Biochemist: How does this 94-residue minibinder sit on its target, an MBG domain-containing protein from a Gemmatimonadota bacterium?

Target: MTVWALIGAACFDPTAASQSGTLTLGGTSADQLAFTVQPHRAVARQIITPAVQVTALDPLGNTDVSFTGQVTVSLGTNPGGGFLGGTLTVGAVNGVASFGDLTVSSAGTGYTLVASAPASGAKSATSNAFDITSP

Starting design: SYEEMERYLQQMEESFNRQAAEAPPERYADFIEFFADVIRRAGRRFGDPEAGERFARYFEEEFERARRRGGDIDMAAVFRRAFERYLRWVRRRQ

Predicted structure:
Amino acid sequence: MTVWALIGAACFDPTAASQSGTLTLGGTSADQLAFTVQPHRAVARQIITPAVQVTALDPLGNTDVSFTGQVTVSLGTNPGGGFLGGTLTVGAVNGVASFGDLTVSSAGTGYTLVASAPASGAKSATSNAFDITSP
Amino acid sequence: SYEEMERYLQQMEESFNRQAAEAPPERYADFIEFFADVIRRAGRRFGDPEAGERFARYFEEEFERARRRGGDIDMAAVFRRAFERYLRWVRRRQ
């Protein structure tokens, strides 16, 4: 065991040390997004319920309760050739963005949503697959 | 309110343009019908059904004008022209 290995890994990299447990000021940066309420099966052109929720996470995977940035959802996998309607960009409250009026135009199996927050630097997230049934 | 509706339409423009760019032209009529319905519902939800109806009608009219010209339809221009007409209508009511 050498003192150099301990110094090189922890003591002489001030950016690494200063980044341990680092939180962003202002609440507009985050590390990652996650779908914490997934999109459920719904009927085409009807609102998806319960409201989809996307949560901003810190590097440890905990909710970043300081995050208030904007989160945007879009269609990922689009098996029915559908269109996504509703309020697609929502500001987070205590790290959580809630999408309560989403609709998909067309039936199909295996749709996904993609959540992004491009101004935040957060990694995007893809939802679980969900199905849209015919009215 | 008109302010809520305007903010909603501003957000929708980016989403509409992105989705239109990926849609094949034969789906444009269905696309317009879907978004017109979404906009009408938003107007009702924001407590101003006349605003939702007005934008939706401008939106449908601008699409029909673009379709009648023939050739490739510029869907982003359809939305933008409808929005500009809508904003003029809102200002006249204030």

Structural biologist: Two helices lie against a surface made mostly of loops. On helix 1, Tyr8 meets target Thr87, and Gln19 hydrogen-bonds to the backbone of target Leu84. On helix 2, Arg27, Phe31 and Phe34 gather around target Phe83, while Arg41 and Arg45 add polar contacts. All structures and effects here come from computed predictions, not measurements.

Biochemist: What would you expect the first round's mutation, Phe34Glu, to do to binding?

Structural biologist: Probably weaken it greatly. The ring lies against target Arg45, Phe83, Leu84, Gly85, Thr103 and Ser105, and with glutamate no reliable pose emerges. A charged group seems a poor substitute for that broad nonpolar face.

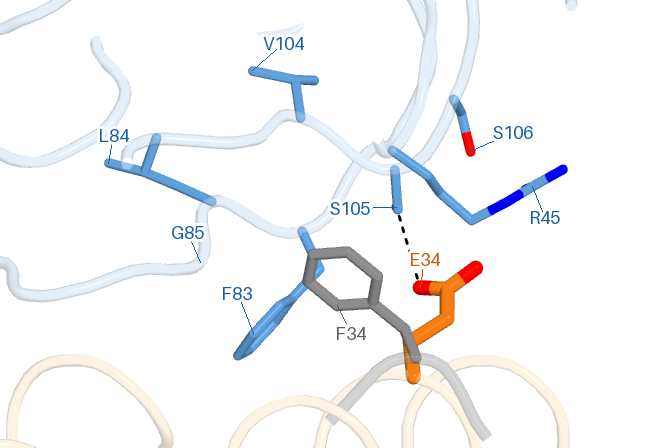
Phe34Glu near target Arg45, Phe83 and Ser105, with the old side chain gray, the new orange and target residues blue. Dashes in these pictures mark polar contacts in a single prediction; the text goes by what most predictions agree on, which may be fewer bonds.

Biochemist: How does binding shift with Arg18Pro in helix 1?

Structural biologist: Sharply downward, by prediction. Arg18 has no stable target contact, yet the variant cannot be placed with confidence. Proline lacks a backbone NH and may disrupt the helix.

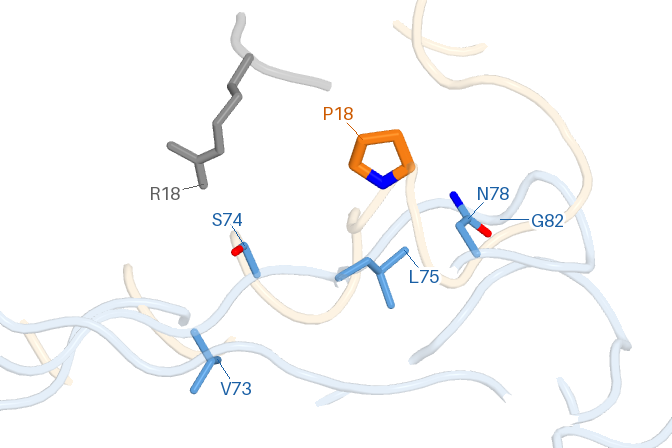
Arg18Pro laid onto the earlier pose, near target Ser74, Leu75 and Asn78.

Biochemist: Are Tyr8Phe and Gln11Asn together likely to strengthen binding?

Structural biologist: Yes, likely, and this becomes the incumbent, the design we build on. The ring at position 8 moves from target Thr87 to Gly86. Gln11 only grazed the target, whereas the shorter Asn11 rests on Thr87 and hydrogen-bonds to the backbone of Leu88 and Thr89. Binder Phe34 also gains target Val104. The new bonds may help, but neither mutation is tested alone.

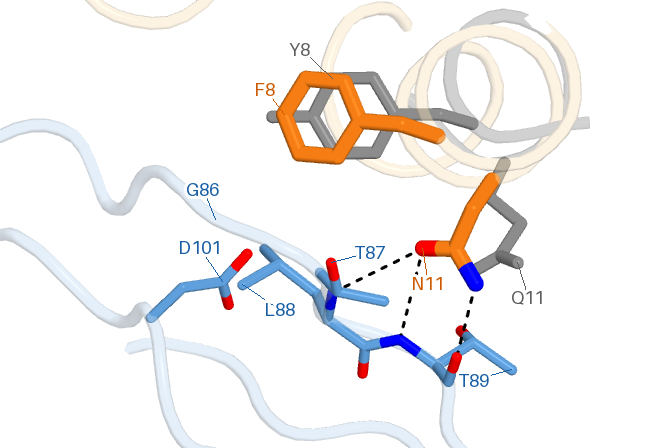
Tyr8Phe and Gln11Asn with target Gly86, Thr87, Leu88 and Thr89.

Biochemist: What should Arg27Lys do?

Structural biologist: Probably nothing, so Arg27 stays. Both side chains hydrogen-bond to the backbone of target Gly81 and lean on Phe83, suggesting that either long, positive residue serves.

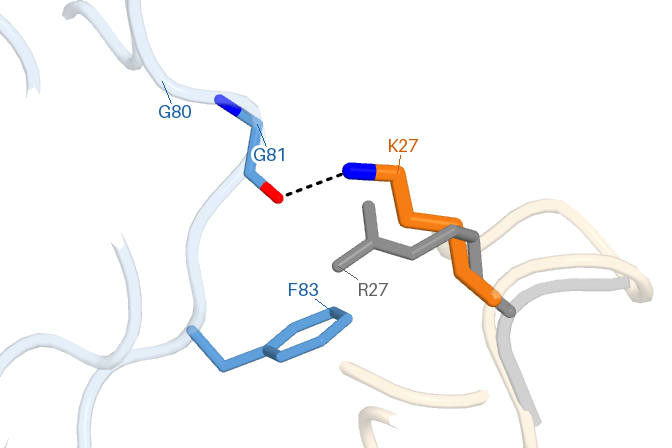
Arg27Lys with target Gly80, Gly81 and Phe83.

Biochemist: Does binding shift with Phe8Trp?

Structural biologist: Not appreciably in the model, and Phe8 remains. Tryptophan trades target Gly86 for packing and a hydrogen bond with Thr87. Binder Val38 gains target Gly85, but Asn11 loses its bond to target Thr89, so the changes may cancel.

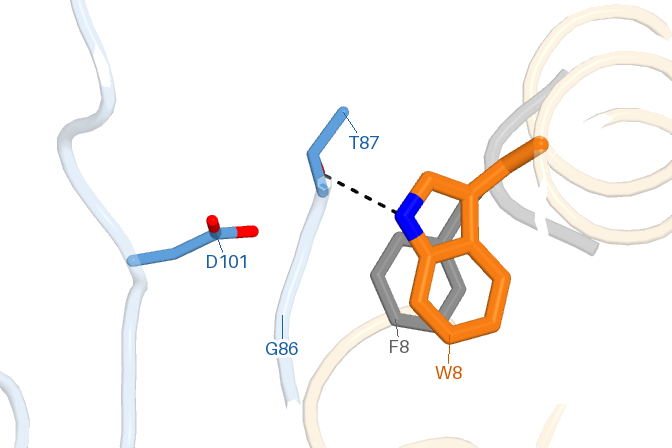
Phe8Trp with target Gly86, Thr87 and Asp101.

Biochemist: Is Gln19Phe likely to strengthen binding?

Structural biologist: No, it probably weakens it severely. Phenylalanine still touches target Leu84 but cannot hydrogen-bond to its backbone, which plausibly explains the cost. Binder Asn11 also loses its bond to target Thr89, though the previous round tolerates that.

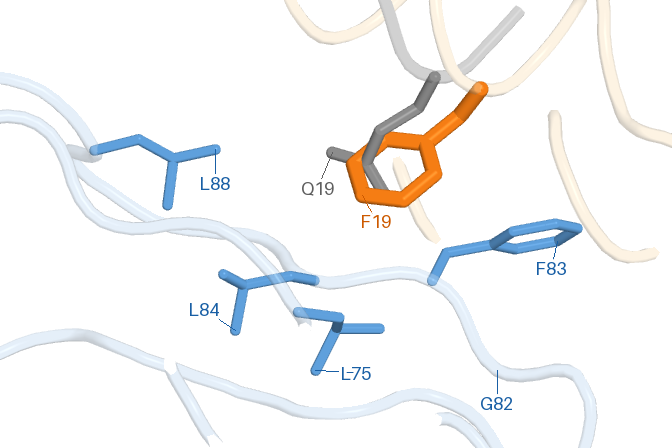
Gln19Phe with target Phe83, Leu84 and Leu88.

Biochemist: What do you expect from Asp30Glu in helix 2?

Structural biologist: Probably stronger binding, and it joins the incumbent. Aspartate hardly reaches target Phe83, while glutamate settles against it. The extra methylene seems to supply reach without changing the charge.

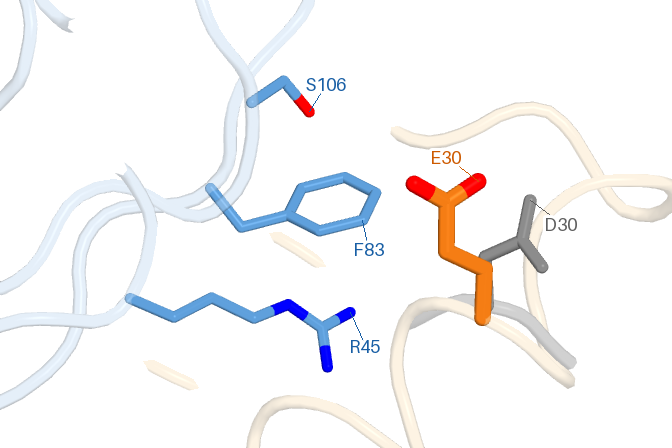
Asp30Glu with target Arg45, Phe83 and Ser106.

Biochemist: Which way, if any, does Phe31Met move binding?

Structural biologist: Upward, as modelled, so it is carried forward. Methionine keeps the contact with target Phe83, and binder Phe35 now meets that ring too. A less bulky nonpolar side chain may let the helix fit better.

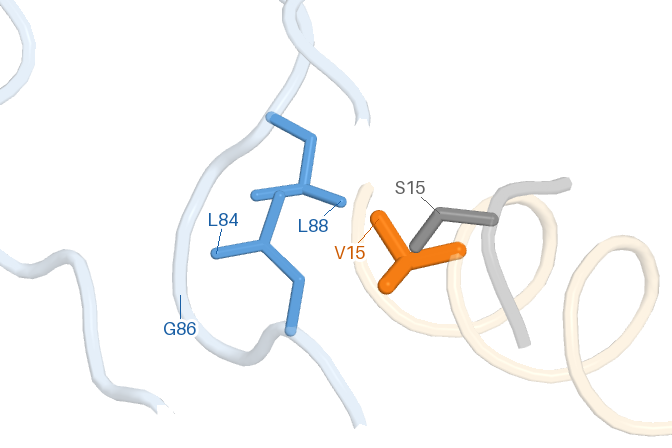
Ser15Val with target Leu84, Gly86 and Leu88.

Biochemist: Where do Ser15Val and Val38Ser fit in?

Structural biologist: That paired round comes just before Phe31Met, on the Glu30 incumbent, and is predicted to weaken binding greatly, so it is dropped. Position 15 touches target Leu88 either way, while position 38 loses faint contacts with target Gly85 and Gly86. Binder Phe8 leaves target Gly86, and Arg41 loses its bond to the backbone of target Arg45. Neither mutation can be blamed alone. Phe31Met is therefore made with Ser15 and Val38 intact, and becomes the incumbent.

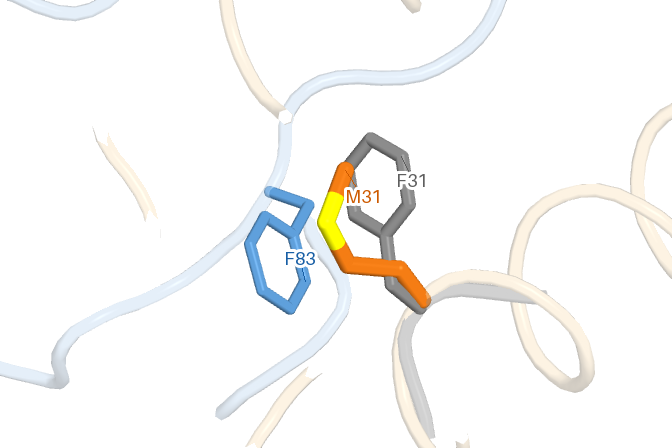
Phe31Met with target Phe83.

Biochemist: What would Arg41Trp do to binding?

Structural biologist: Probably weaken it a great deal. Tryptophan lies against target Ile47 and Asp101 but gives up the backbone bond to target Arg45. Binder Phe34 loses target Val104, and the binder's own Arg45 stops packing against target Asp101. The rigid ring apparently cannot replace arginine's long polar reach.

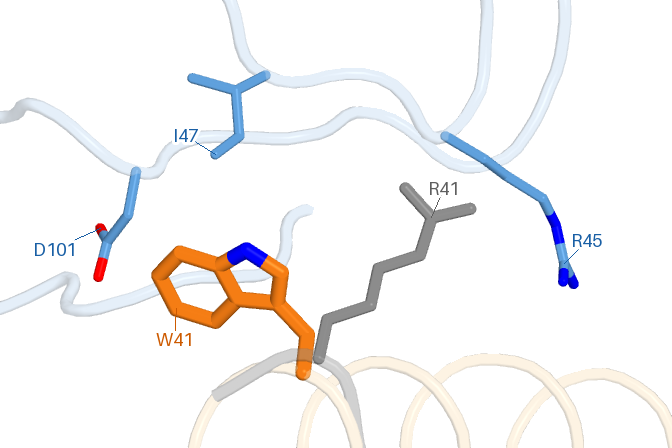
Arg41Trp with target Arg45, Ile47 and Asp101.

Biochemist: How does binding shift with Met31Ile?

Structural biologist: It is predicted to hold level, so Met31 stays. Isoleucine also contacts target Phe83, although binder Phe35 no longer does. That suggests Phe35's contact is not the main reason for methionine's advantage over phenylalanine.

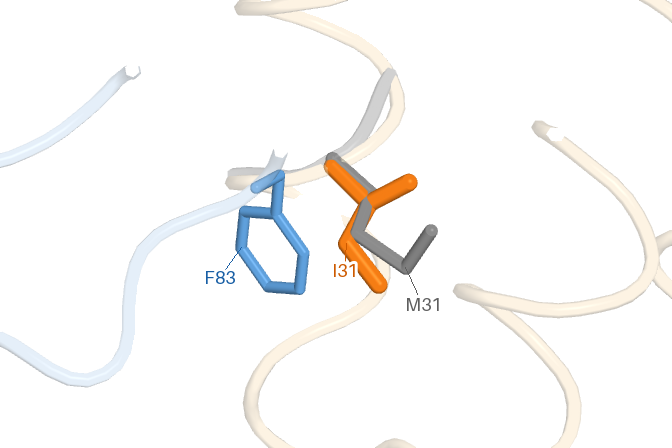
Met31Ile with target Phe83.

Biochemist: Is Glu53Thr likely to strengthen binding?

Structural biologist: No, it is probably neutral, and is not kept. This helix 3 position has no lasting target contact with either residue. Binder Asn11 loses its packing against target Thr89 at no evident cost.

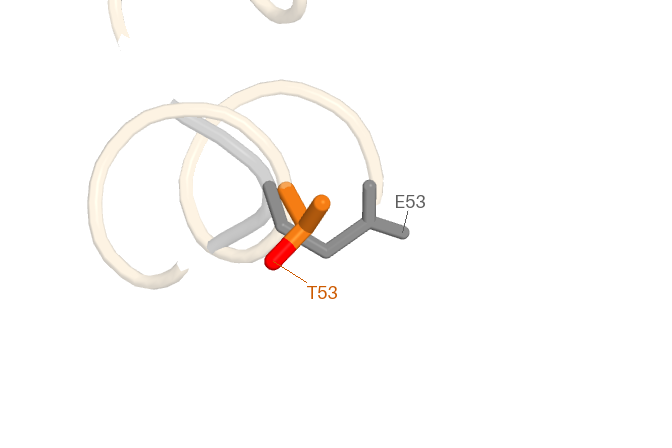
Glu53Thr, with no target residue close enough to draw.

Biochemist: What do you expect of Phe34Val?

Structural biologist: Probably much weaker binding. Of the ring's whole target patch, valine retains only Phe83, and the binder shifts. Its Asn11 loses both backbone bonds, Phe8 moves from target Gly86 to Thr87, and Leu9 and Ala23 pick up target Trp4 and Phe83, respectively. Being nonpolar seems insufficient here without the ring's size.

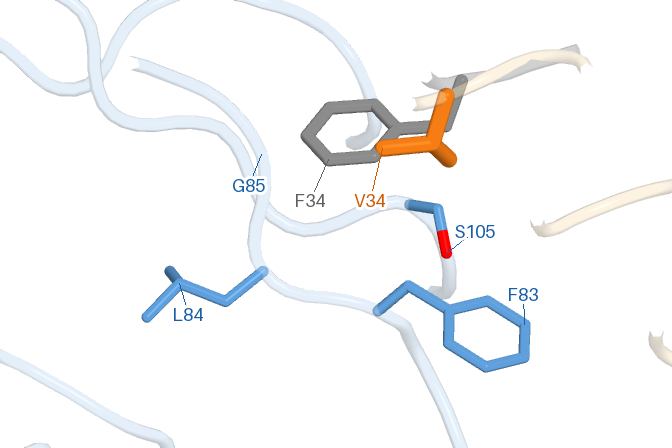
Phe34Val with the old binder laid onto the new pose, near target Phe83, Leu84, Gly85 and Ser105.

Biochemist: How does binding respond to Arg45Trp on the binder?

Structural biologist: It shifts downward in the prediction. Arginine packs against target Asp101 and forms a salt bridge with it. Tryptophan finds no steady partner, though binder Arg41 gains target Ile47. This alone cannot separate losing arginine from adding tryptophan.

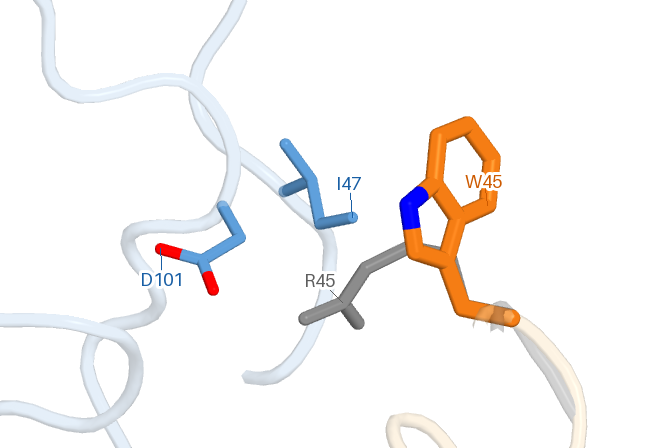
Binder Arg45Trp with target Ile47 and Asp101.

Biochemist: Would Arg45Asn strengthen binding?

Structural biologist: No, it is probably neutral, and the incumbent stands. Again the salt bridge to target Asp101 goes and binder Arg41 gains target Ile47. The bridge therefore looks dispensable, and the contacts do not explain why tryptophan fares worse.

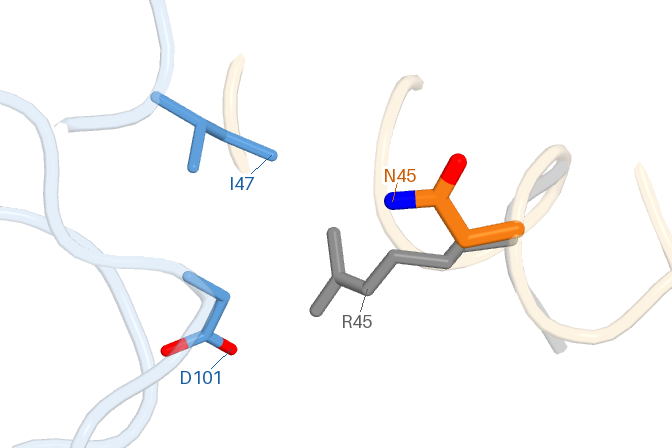
Binder Arg45Asn with target Ile47 and Asp101.

Biochemist: What should Phe34Gln do?

Structural biologist: Probably weaken binding drastically. The ring that spans target Phe83 to Gly85 and Thr103 to Ser105 is gone, and the model settles on no trustworthy arrangement. Glutamine is uncharged, so the common problem with glutamate and valine appears to be the missing aromatic surface.

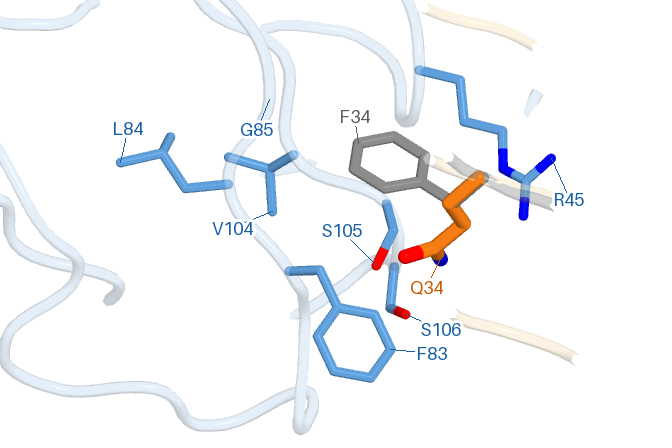
Phe34Gln laid onto the earlier pose, near target Arg45, Phe83 and Ser105.

Biochemist: How does binding shift with Arg18Val plus Gln19Leu?

Structural biologist: Steeply downward, by prediction. Position 18 loses a glancing touch on target Thr72, and Phe34 loses target Val104. Leu19 keeps the contact Gln19 now has with target Phe83, but not the backbone bond to Leu84. That echoes Gln19Phe, although valine, a poor helix former, may contribute.

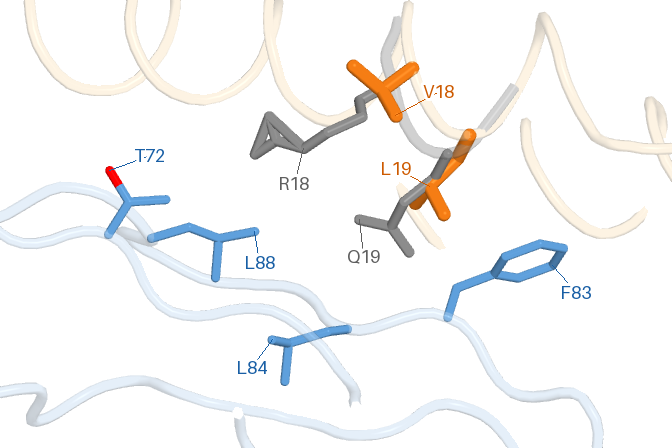
Arg18Val and Gln19Leu with target Thr72, Phe83 and Leu84.

Biochemist: Are Phe8Thr and Ser15Lys likely to strengthen binding?

Structural biologist: No, they probably weaken it greatly. Phe8 and Ser15 rest on target Gly86 and Leu88, respectively, and the variant has no dependable pose. Removing the ring, crowding in a lysine, or both could be responsible.

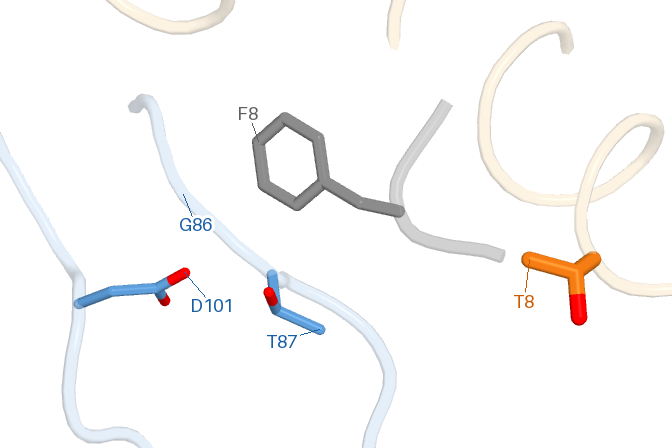
Phe8Thr laid onto the earlier pose, near target Gly86, Thr87 and Asp101.

Biochemist: Which design comes out best?

Structural biologist: The one carrying Tyr8Phe, Gln11Asn, Asp30Glu and Phe31Met. Its interface is confidently modelled, and its predicted binding is far better than at the start.

Final design: SYEEMERFLQNMEESFNRQAAEAPPERYAEMIEFFADVIRRAGRRFGDPEAGERFARYFEEEFERARRRGGDIDMAAVFRRAFERYLRWVRRRQ

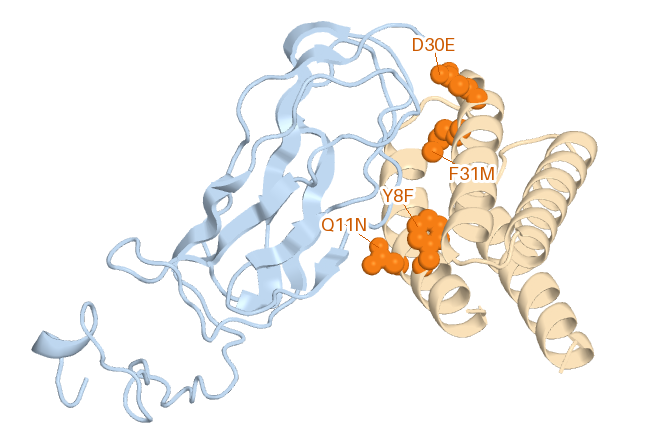
The final complex, with the target pale blue, the binder pale orange and side chains that differ from the start as orange spheres.

Biochemist: So what does this target want from a binder?

Structural biologist: The predictions favor a broad aromatic anchor at binder position 34, with neighbours enclosing target Phe83: arginine or lysine at 27, glutamate at 30, and methionine or isoleucine at 31. They also favor polar side chains that bond to the target's backbone, with Asn11 reaching Leu88 and Thr89, Gln19 reaching Leu84, and Arg41 reaching target Arg45. Binder position 8 accepts phenylalanine or tryptophan, and the salt bridge from position 45 appears optional.

They argue against small or polar residues at 34, nonpolar ones at 19, proline at 18, and tryptophan at 41 or 45. Keeping Ser15 small looks prudent, though that evidence comes only from paired mutations.